The target was the protein component of ribonuclease P, the enzyme that trims the 5′ leader from precursor tRNA. Its site combined hydrophobic side chains on β-strands with surrounding helices and loops rich in lysine and arginine.

Target sequence: MLKPNVLRRKKDFSAIYNKGKSVGERYVVLFCRKNGLPYNRTAFLASKKVGNAVKRNRARRLMKESYRDLEADVDKGYDFIWIARNTIVNLKCADVKKSMEAASRKSGTLKKGRGQTGDRV

The starting binder, a 118-residue nanobody: EVQLVESGGGLVQPGRSLTLSCAASGFTVDGNYMGWYRQAPGKQRELVAAIILEFIAYADSVKGRFTISRDNAKNSIYLQMNSLRPEDTALYYCAAKVFTDSDAYDYWGQGTQVTVSS

Numbering is sequential along each chain and follows no antibody scheme. The target's strands presented Val29, Phe31, Leu45 and Ile83, a helix added Tyr17, and the basic residues included Arg26, Lys49 and Arg85. Each round tested one or more swaps on the current lead, the best design up to that point. Binding was never measured, and every structure and outcome described here came from a predictive model.

## Round 1: positions 30, 100 and 104

The first variant changed aspartate 30 to glutamine, threonine 100 to lysine and alanine 104 to glutamine. On the target, Asp30 had formed a salt bridge with Lys49, Thr100 had made a backbone hydrogen bond to Arg85, and Ala104 had grazed Gly24.

Predicted affinity was essentially unchanged, and the starting design remained the lead. All three new residues made only glancing contact, while the backbone of binder Asp101 gained a hydrogen bond to target Arg85. That gain may have offset the losses, or the lost bonds may have mattered little.

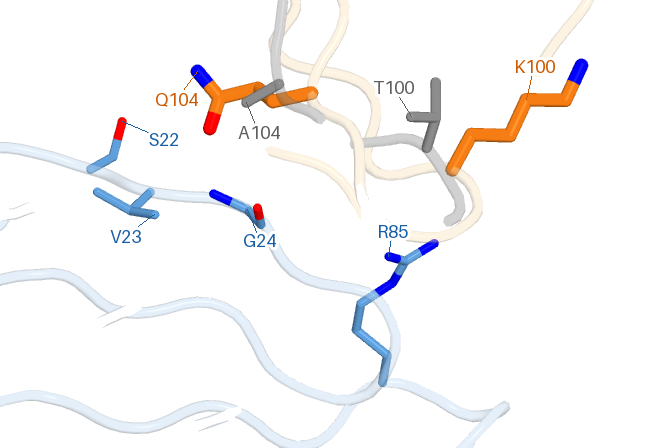
Alanine 104 to glutamine and threonine 100 to lysine, with old side chains gray, new ones orange, and target Ser22, Val23, Gly24 and Arg85 blue. In every panel, a dashed line is a polar contact in that particular model; the text follows the consensus of the predictions, so the two can differ.

## Round 2: position 99

A single swap in CDR3 took phenylalanine 99 to glutamine. The ring had rested against target Gly24 and Val29.

The variant ranked worse and was set aside. The model could not place it reliably, so its contacts were unknown, but a polar amide was probably a poor substitute for a flat, nonpolar ring on these strands.

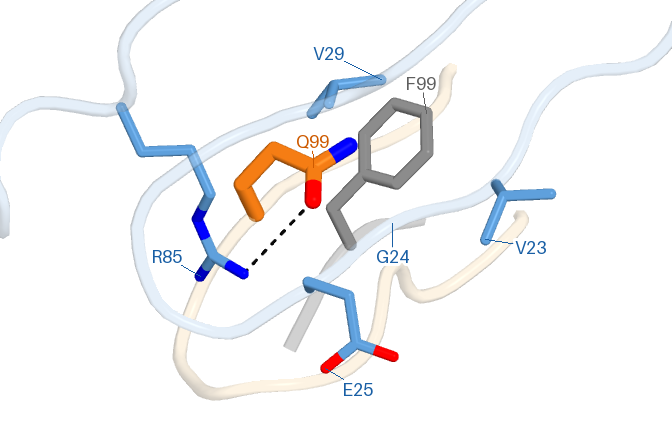
Phenylalanine 99 to glutamine, near target Val23, Gly24 and Val29.

## Round 3: positions 55, 57 and 100

This round combined phenylalanine 55 to tyrosine, alanine 57 to tyrosine and threonine 100 to isoleucine. In CDR2, Phe55 had lain against target Leu45 and Ala57 against target Tyr17, while the Thr100 backbone had bonded to target Arg85.

The calculation disfavored the combination and gave no dependable binding geometry. Crowding by the larger CDR2 side chains was plausible, although no swap could be blamed individually.

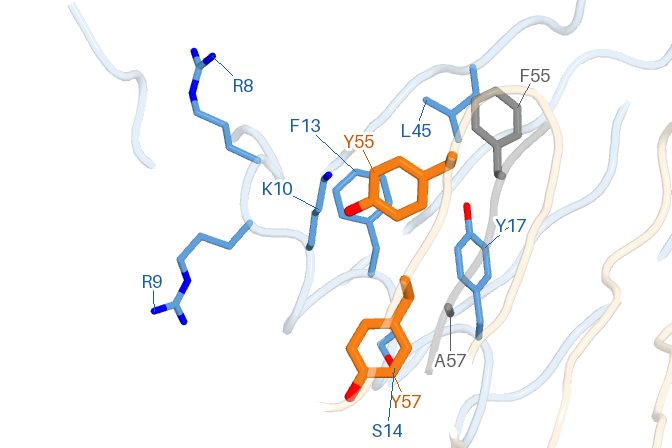
Phenylalanine 55 and alanine 57 to tyrosine, with target Phe13, Ser14, Tyr17 and Leu45.

## Round 4: position 103

The swap was aspartate 103 to asparagine, which removed a negative charge from a CDR3 residue that only brushed target Gly24.

Predicted affinity increased, and the variant became the current lead. Asn103 touched Gly24 just as lightly, so the contacts did not explain the gain.

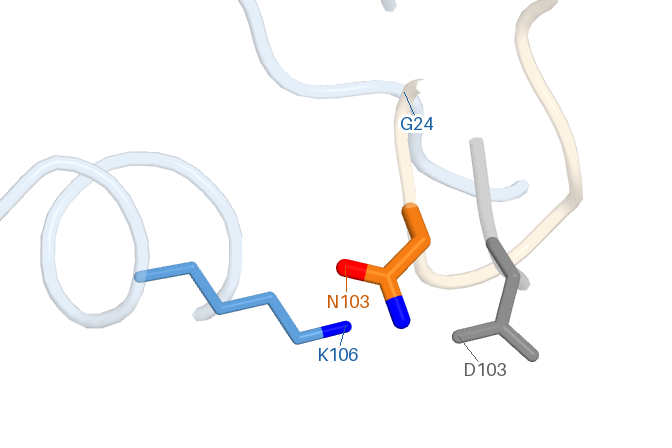
Aspartate 103 to asparagine, with target Gly24 and Lys106.

## Round 5: position 99

Next came phenylalanine 99 to leucine. In the current lead, the ring was nestled among target Ser22, Val23, Gly24, Val29 and Phe31.

Predicted affinity decreased sharply, and no trustworthy complex emerged. Together with the glutamine result, this suggested that hydrophobicity alone was insufficient and that the site needed the breadth and shape of the ring.

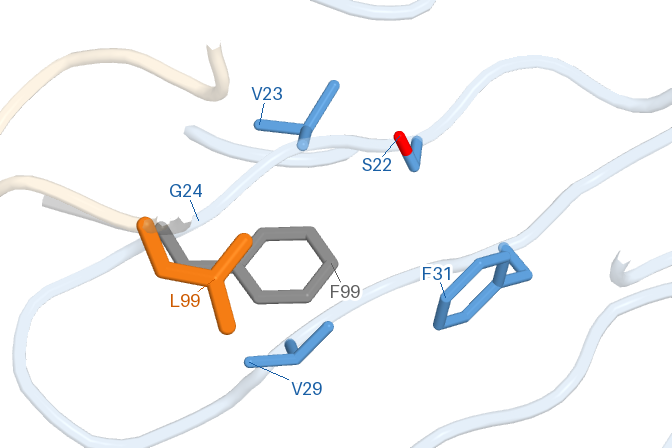
Phenylalanine 99 to leucine, overlaid on the earlier design's pose beside target Ser22, Val23, Val29 and Phe31.

## Round 6: positions 54, 101 and 103

The swaps were glutamate 54 to glutamine, aspartate 101 to tryptophan and asparagine 103 to leucine. Glu54 had touched target Ser47 and hydrogen-bonded to the backbone of target Lys48. Asp101 had paired backbones with target Arg26 and formed a salt bridge with target Arg85, while Asn103 had skimmed target Gly24.

This variant ranked far worse, and its placement was uncertain. Removing two acidic groups opposite a basic surface may have hurt, as may the added bulk.

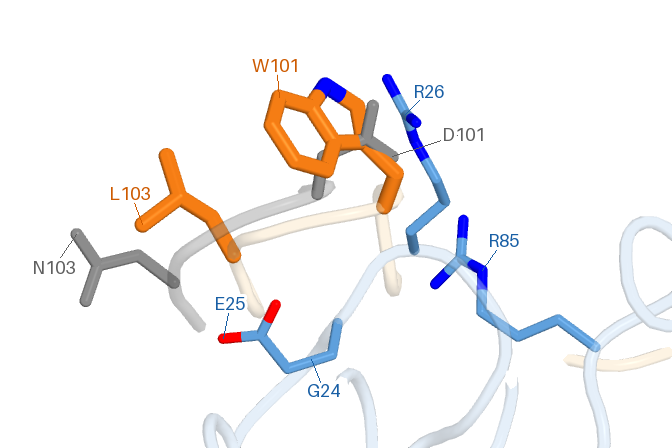
Aspartate 101 to tryptophan and asparagine 103 to leucine, near target Gly24, Arg26 and Arg85.

## Round 7: position 103

Changing asparagine 103 to histidine put a ring where the amide-bearing residue had scarcely reached target Gly24.

The swap was disfavored by the calculation, so Asn103 stayed. With no reliable model of the complex, the cause remained unclear.

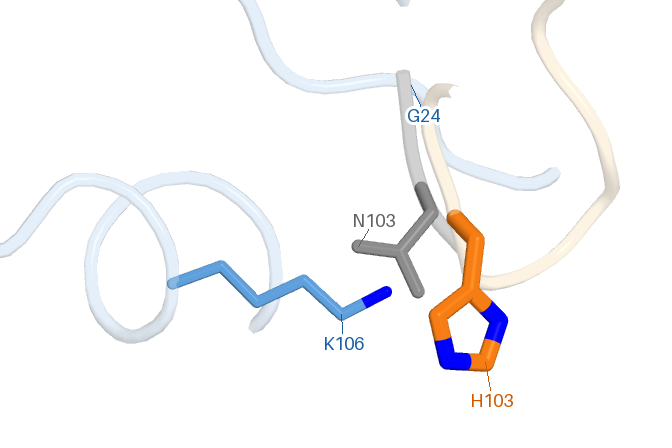
Asparagine 103 to histidine, with target Gly24 and Lys106.

## Round 8: position 33

In CDR1, tyrosine 33 to phenylalanine removed the hydroxyl from a ring that lay against target Tyr17 and Phe31.

Predicted affinity increased greatly, giving a new lead. Phe33 kept both aromatic partners. Binder Leu47, in the framework, gained contact with target Tyr17 and a backbone hydrogen bond to target Asn18, although binder Tyr37 lost its own bond to Asn18. Binder Leu53 also reached target Lys49. Burying a hydroxyl without a good partner is costly, so its removal may have let this patch seat more closely.

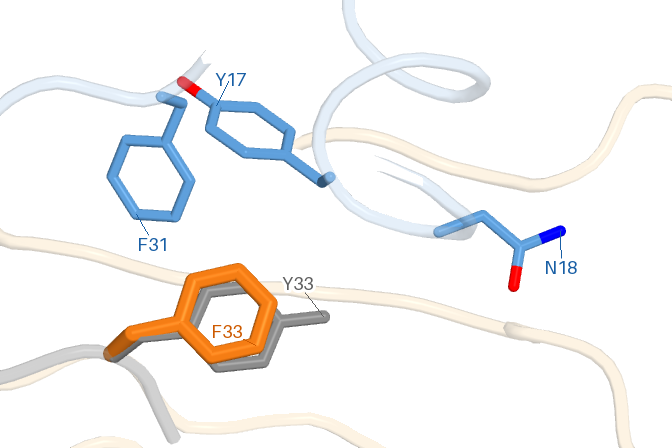
Tyrosine 33 to phenylalanine, beside target Tyr17, Asn18 and Phe31.

## Round 9: positions 31, 100 and 102

This variant carried glycine 31 to serine, threonine 100 to serine and serine 102 to isoleucine. Gly31 had grazed target Lys49, and the backbones of Thr100 and Ser102 had bonded to target Arg85 and Lys106, respectively.

It ranked worse than the current lead. Ser31 remained peripheral and Ser100 had no stable contact, while Ile102 kept the Lys106 bond and met target Glu25. Binder Asp101 gained a backbone bond to Arg85 but lost its hold on target Arg26, and binder Glu54 lost a hydrogen bond to target Ser47. A shift in CDR3 may have outweighed the added contacts.

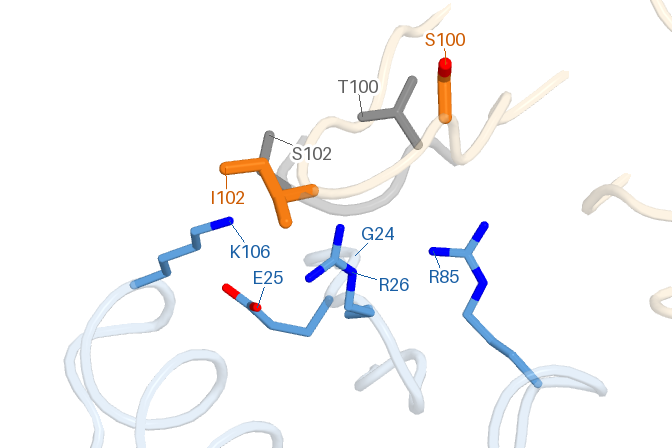
Serine 102 to isoleucine and threonine 100 to serine, among target Glu25, Arg26, Arg85 and Lys106.

## Round 10: positions 53, 57 and 105

Three swaps came together: leucine 53 to aspartate, alanine 57 to valine and tyrosine 105 to leucine. Leu53 had leaned on target Ser47 and Lys49, and Ala57 on target Ser14 and Tyr17. Tyr105 had made no persistent target contact.

The calculation favored the set, and all three were carried forward. Asp53 hydrogen-bonded to Ser47, Val57 kept the same partners, and Leu105 stayed off the interface. Hydrogen bonds from binder Glu54 to Ser47 and binder Tyr58 to Ser14 disappeared, as did contact between binder Ile52 and target Phe31. An acid near lysines and a fuller side chain against the helix could both have helped, but neither was tested alone.

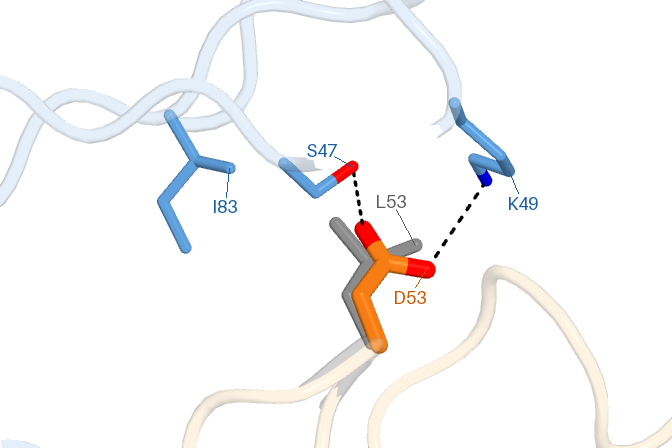
Leucine 53 to aspartate, with target Ser47, Lys49 and Ile83.

## Round 11: positions 55, 99 and 101

The round changed phenylalanine 55 to alanine, phenylalanine 99 to tyrosine and aspartate 101 to asparagine. Phe55 had covered target Leu45, Ala46 and Ser47, and Phe99 target Ser22, Val23, Val29 and Phe31. Asp101 had engaged target Arg26 and Arg85.

A large decrease in predicted affinity followed, with no well-defined pose. Deleting one ring, adding a hydroxyl to another and neutralizing a salt-bridge partner were all possible causes.

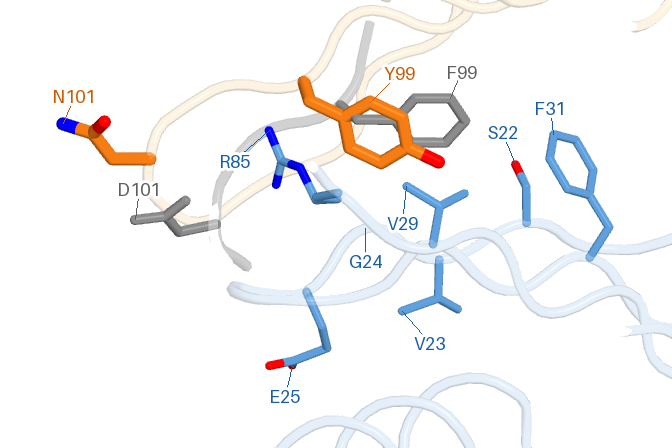
Phenylalanine 99 to tyrosine and aspartate 101 to asparagine, overlaid on the earlier design's pose near target Val29, Phe31 and Arg85.

## Round 12: position 33

The swap of phenylalanine 33 to lysine replaced the ring adjoining target Tyr17 and Phe31 with a flexible, charged chain.

The variant ranked worse. Lys33 still touched both residues and hydrogen-bonded to the Tyr17 backbone. However, binder Tyr37 lost its bond to that backbone, binder Leu47 came off Tyr17, and binder Lys97 came off Phe31. As with tyrosine, a polar tip seemed less suited to this aromatic patch than a plain ring.

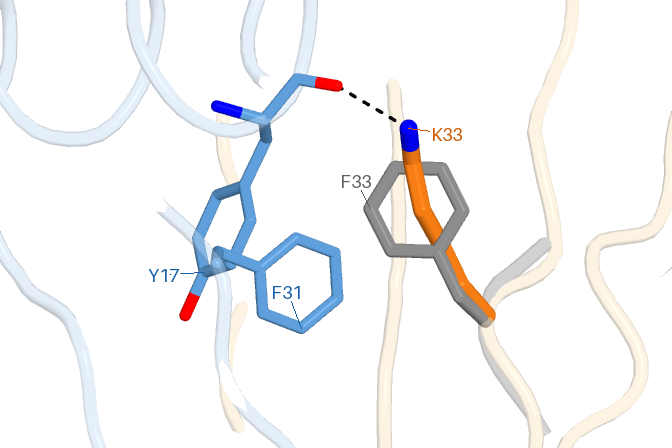
Phenylalanine 33 to lysine, beside target Tyr17 and Phe31.

## Round 13: position 103

Swapping asparagine 103 to aspartate restored the starting residue. By now, Asn103 shared a backbone-to-backbone hydrogen bond with target Gly24.

The ranking hardly moved, and the lead kept asparagine. Asp103 made the same main-chain bond, which suggested that the earlier advantage of asparagine depended on the surrounding design.

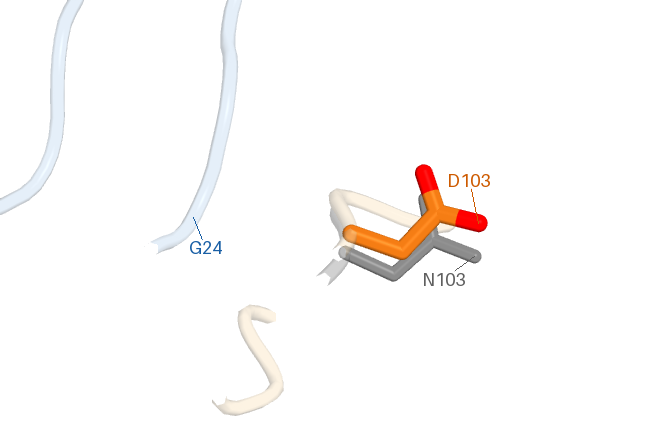
Asparagine 103 to aspartate, next to target Gly24.

## Round 14: position 101

Aspartate 101 to glutamate lengthened the acid by one methylene. Asp101 had lain against target Arg26, paired with its backbone, and formed a salt bridge with target Arg85.

Predicted affinity held level, and the swap was not retained. Glu101 preserved the Arg26 contacts and moved its salt bridge to that residue, while binder Lys97 lost contact with target Ser22. One arginine apparently served about as well as the other.

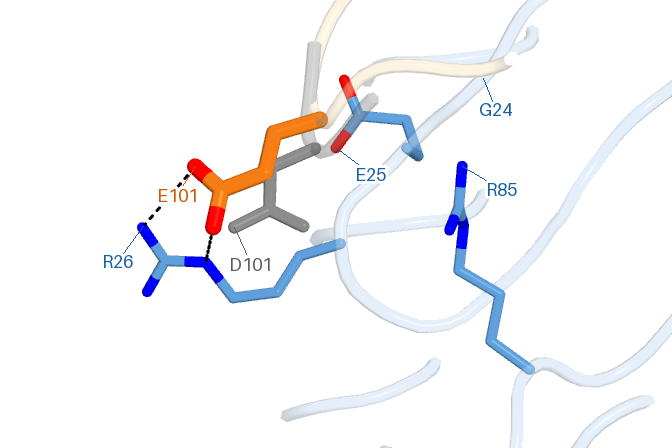
Aspartate 101 to glutamate, with target Arg26 and Arg85.

## Round 15: position 103

Asparagine 103 to arginine placed a long, positive side chain on the residue whose backbone paired with target Gly24.

The calculation was indifferent, leaving the current lead in place. Arg103 kept the bond, consistent with a contact that at this stage depended little on side-chain charge.

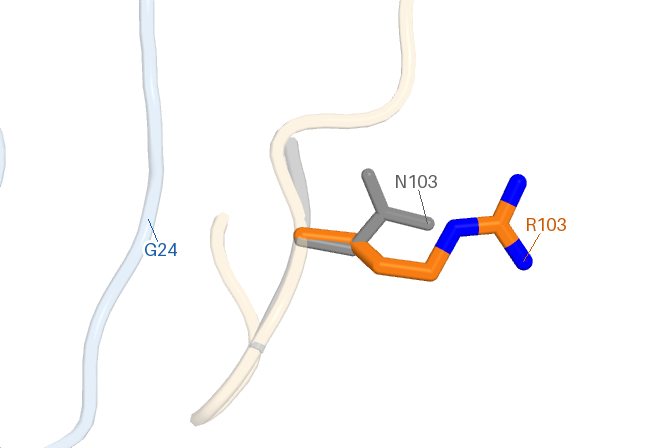
Asparagine 103 to arginine, next to target Gly24.

## Round 16: positions 31, 55 and 57

The swaps were glycine 31 to aspartate, phenylalanine 55 to histidine and valine 57 to alanine. Gly31 had brushed target Lys49, Phe55 had spanned target Leu45 through Ser47, and Val57 had met target Ser14 and Tyr17.

The combination was strongly disfavored by the calculation. Asp31 gained a salt bridge with Lys49, and Ala57 kept both partners. His55, however, retained only Leu45, and binder Asp53 lost its hydrogen bond to Ser47. The new charge pair probably could not compensate for a looser CDR2, though the three effects were inseparable.

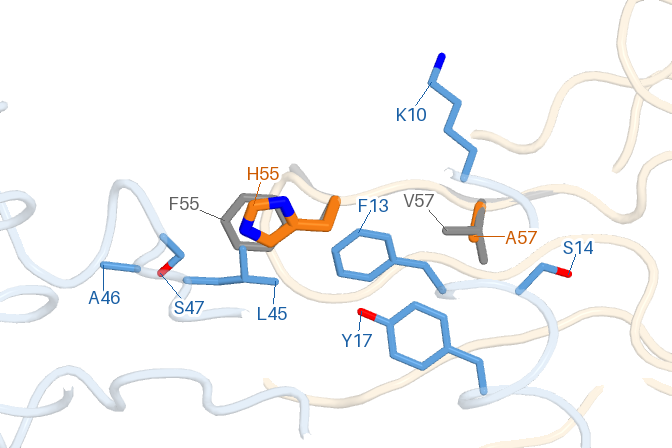
Phenylalanine 55 to histidine and valine 57 to alanine, with target Ser14, Tyr17, Leu45, Ala46 and Ser47.

## The final design and the target's preferences

The best design came from round 10 and ranked far better than the start. It carried tyrosine 33 to phenylalanine, leucine 53 to aspartate, alanine 57 to valine, aspartate 103 to asparagine and tyrosine 105 to leucine.

Final sequence: EVQLVESGGGLVQPGRSLTLSCAASGFTVDGNFMGWYRQAPGKQRELVAAIIDEFIVYADSVKGRFTISRDNAKNSIYLQMNSLRPEDTALYYCAAKVFTDSNALDYWGQGTQVTVSS

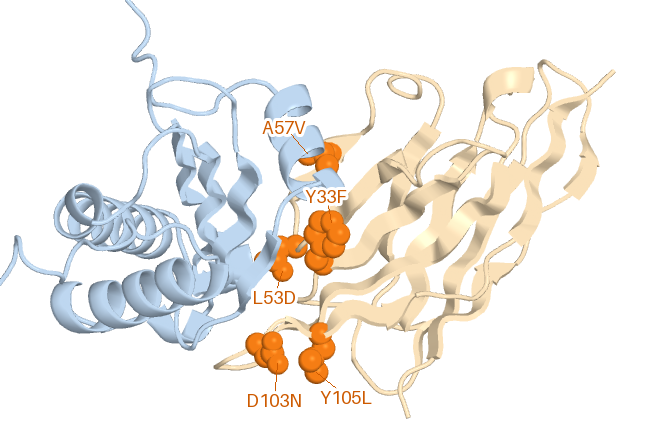
The final complex, with the target pale blue, the binder pale orange and side chains that differ from the start as orange spheres.

The predictions favored a binder built around plain aromatic rings: Phe33 against target Tyr17 and Phe31, and Phe99 across the strands bearing target Val23 and Val29. Binder Phe55, over target Leu45, probably belonged with them, although it was only ever replaced alongside other residues. The binder's Tyr37, Leu47 and Val57 also gathered around target Tyr17.

Around this core, the favored designs offered acidic side chains and backbone hydrogen bonds. Binder Asp53 and Glu54 met the target at Ser47 and Lys48, and either aspartate or glutamate at binder position 101 paired with a target arginine. The CDR3 backbone bonded to target Gly24, Arg26, Arg85 and Lys106. In the final design, binder position 103 accepted asparagine, aspartate or arginine, though histidine had ranked worse earlier.

The calculations argued against polar groups at binder position 33 and against smaller, nonaromatic side chains at 99. Less directly, because the swaps came in groups, they also disfavored giving up the phenylalanine at 55 or the negative charge at 101.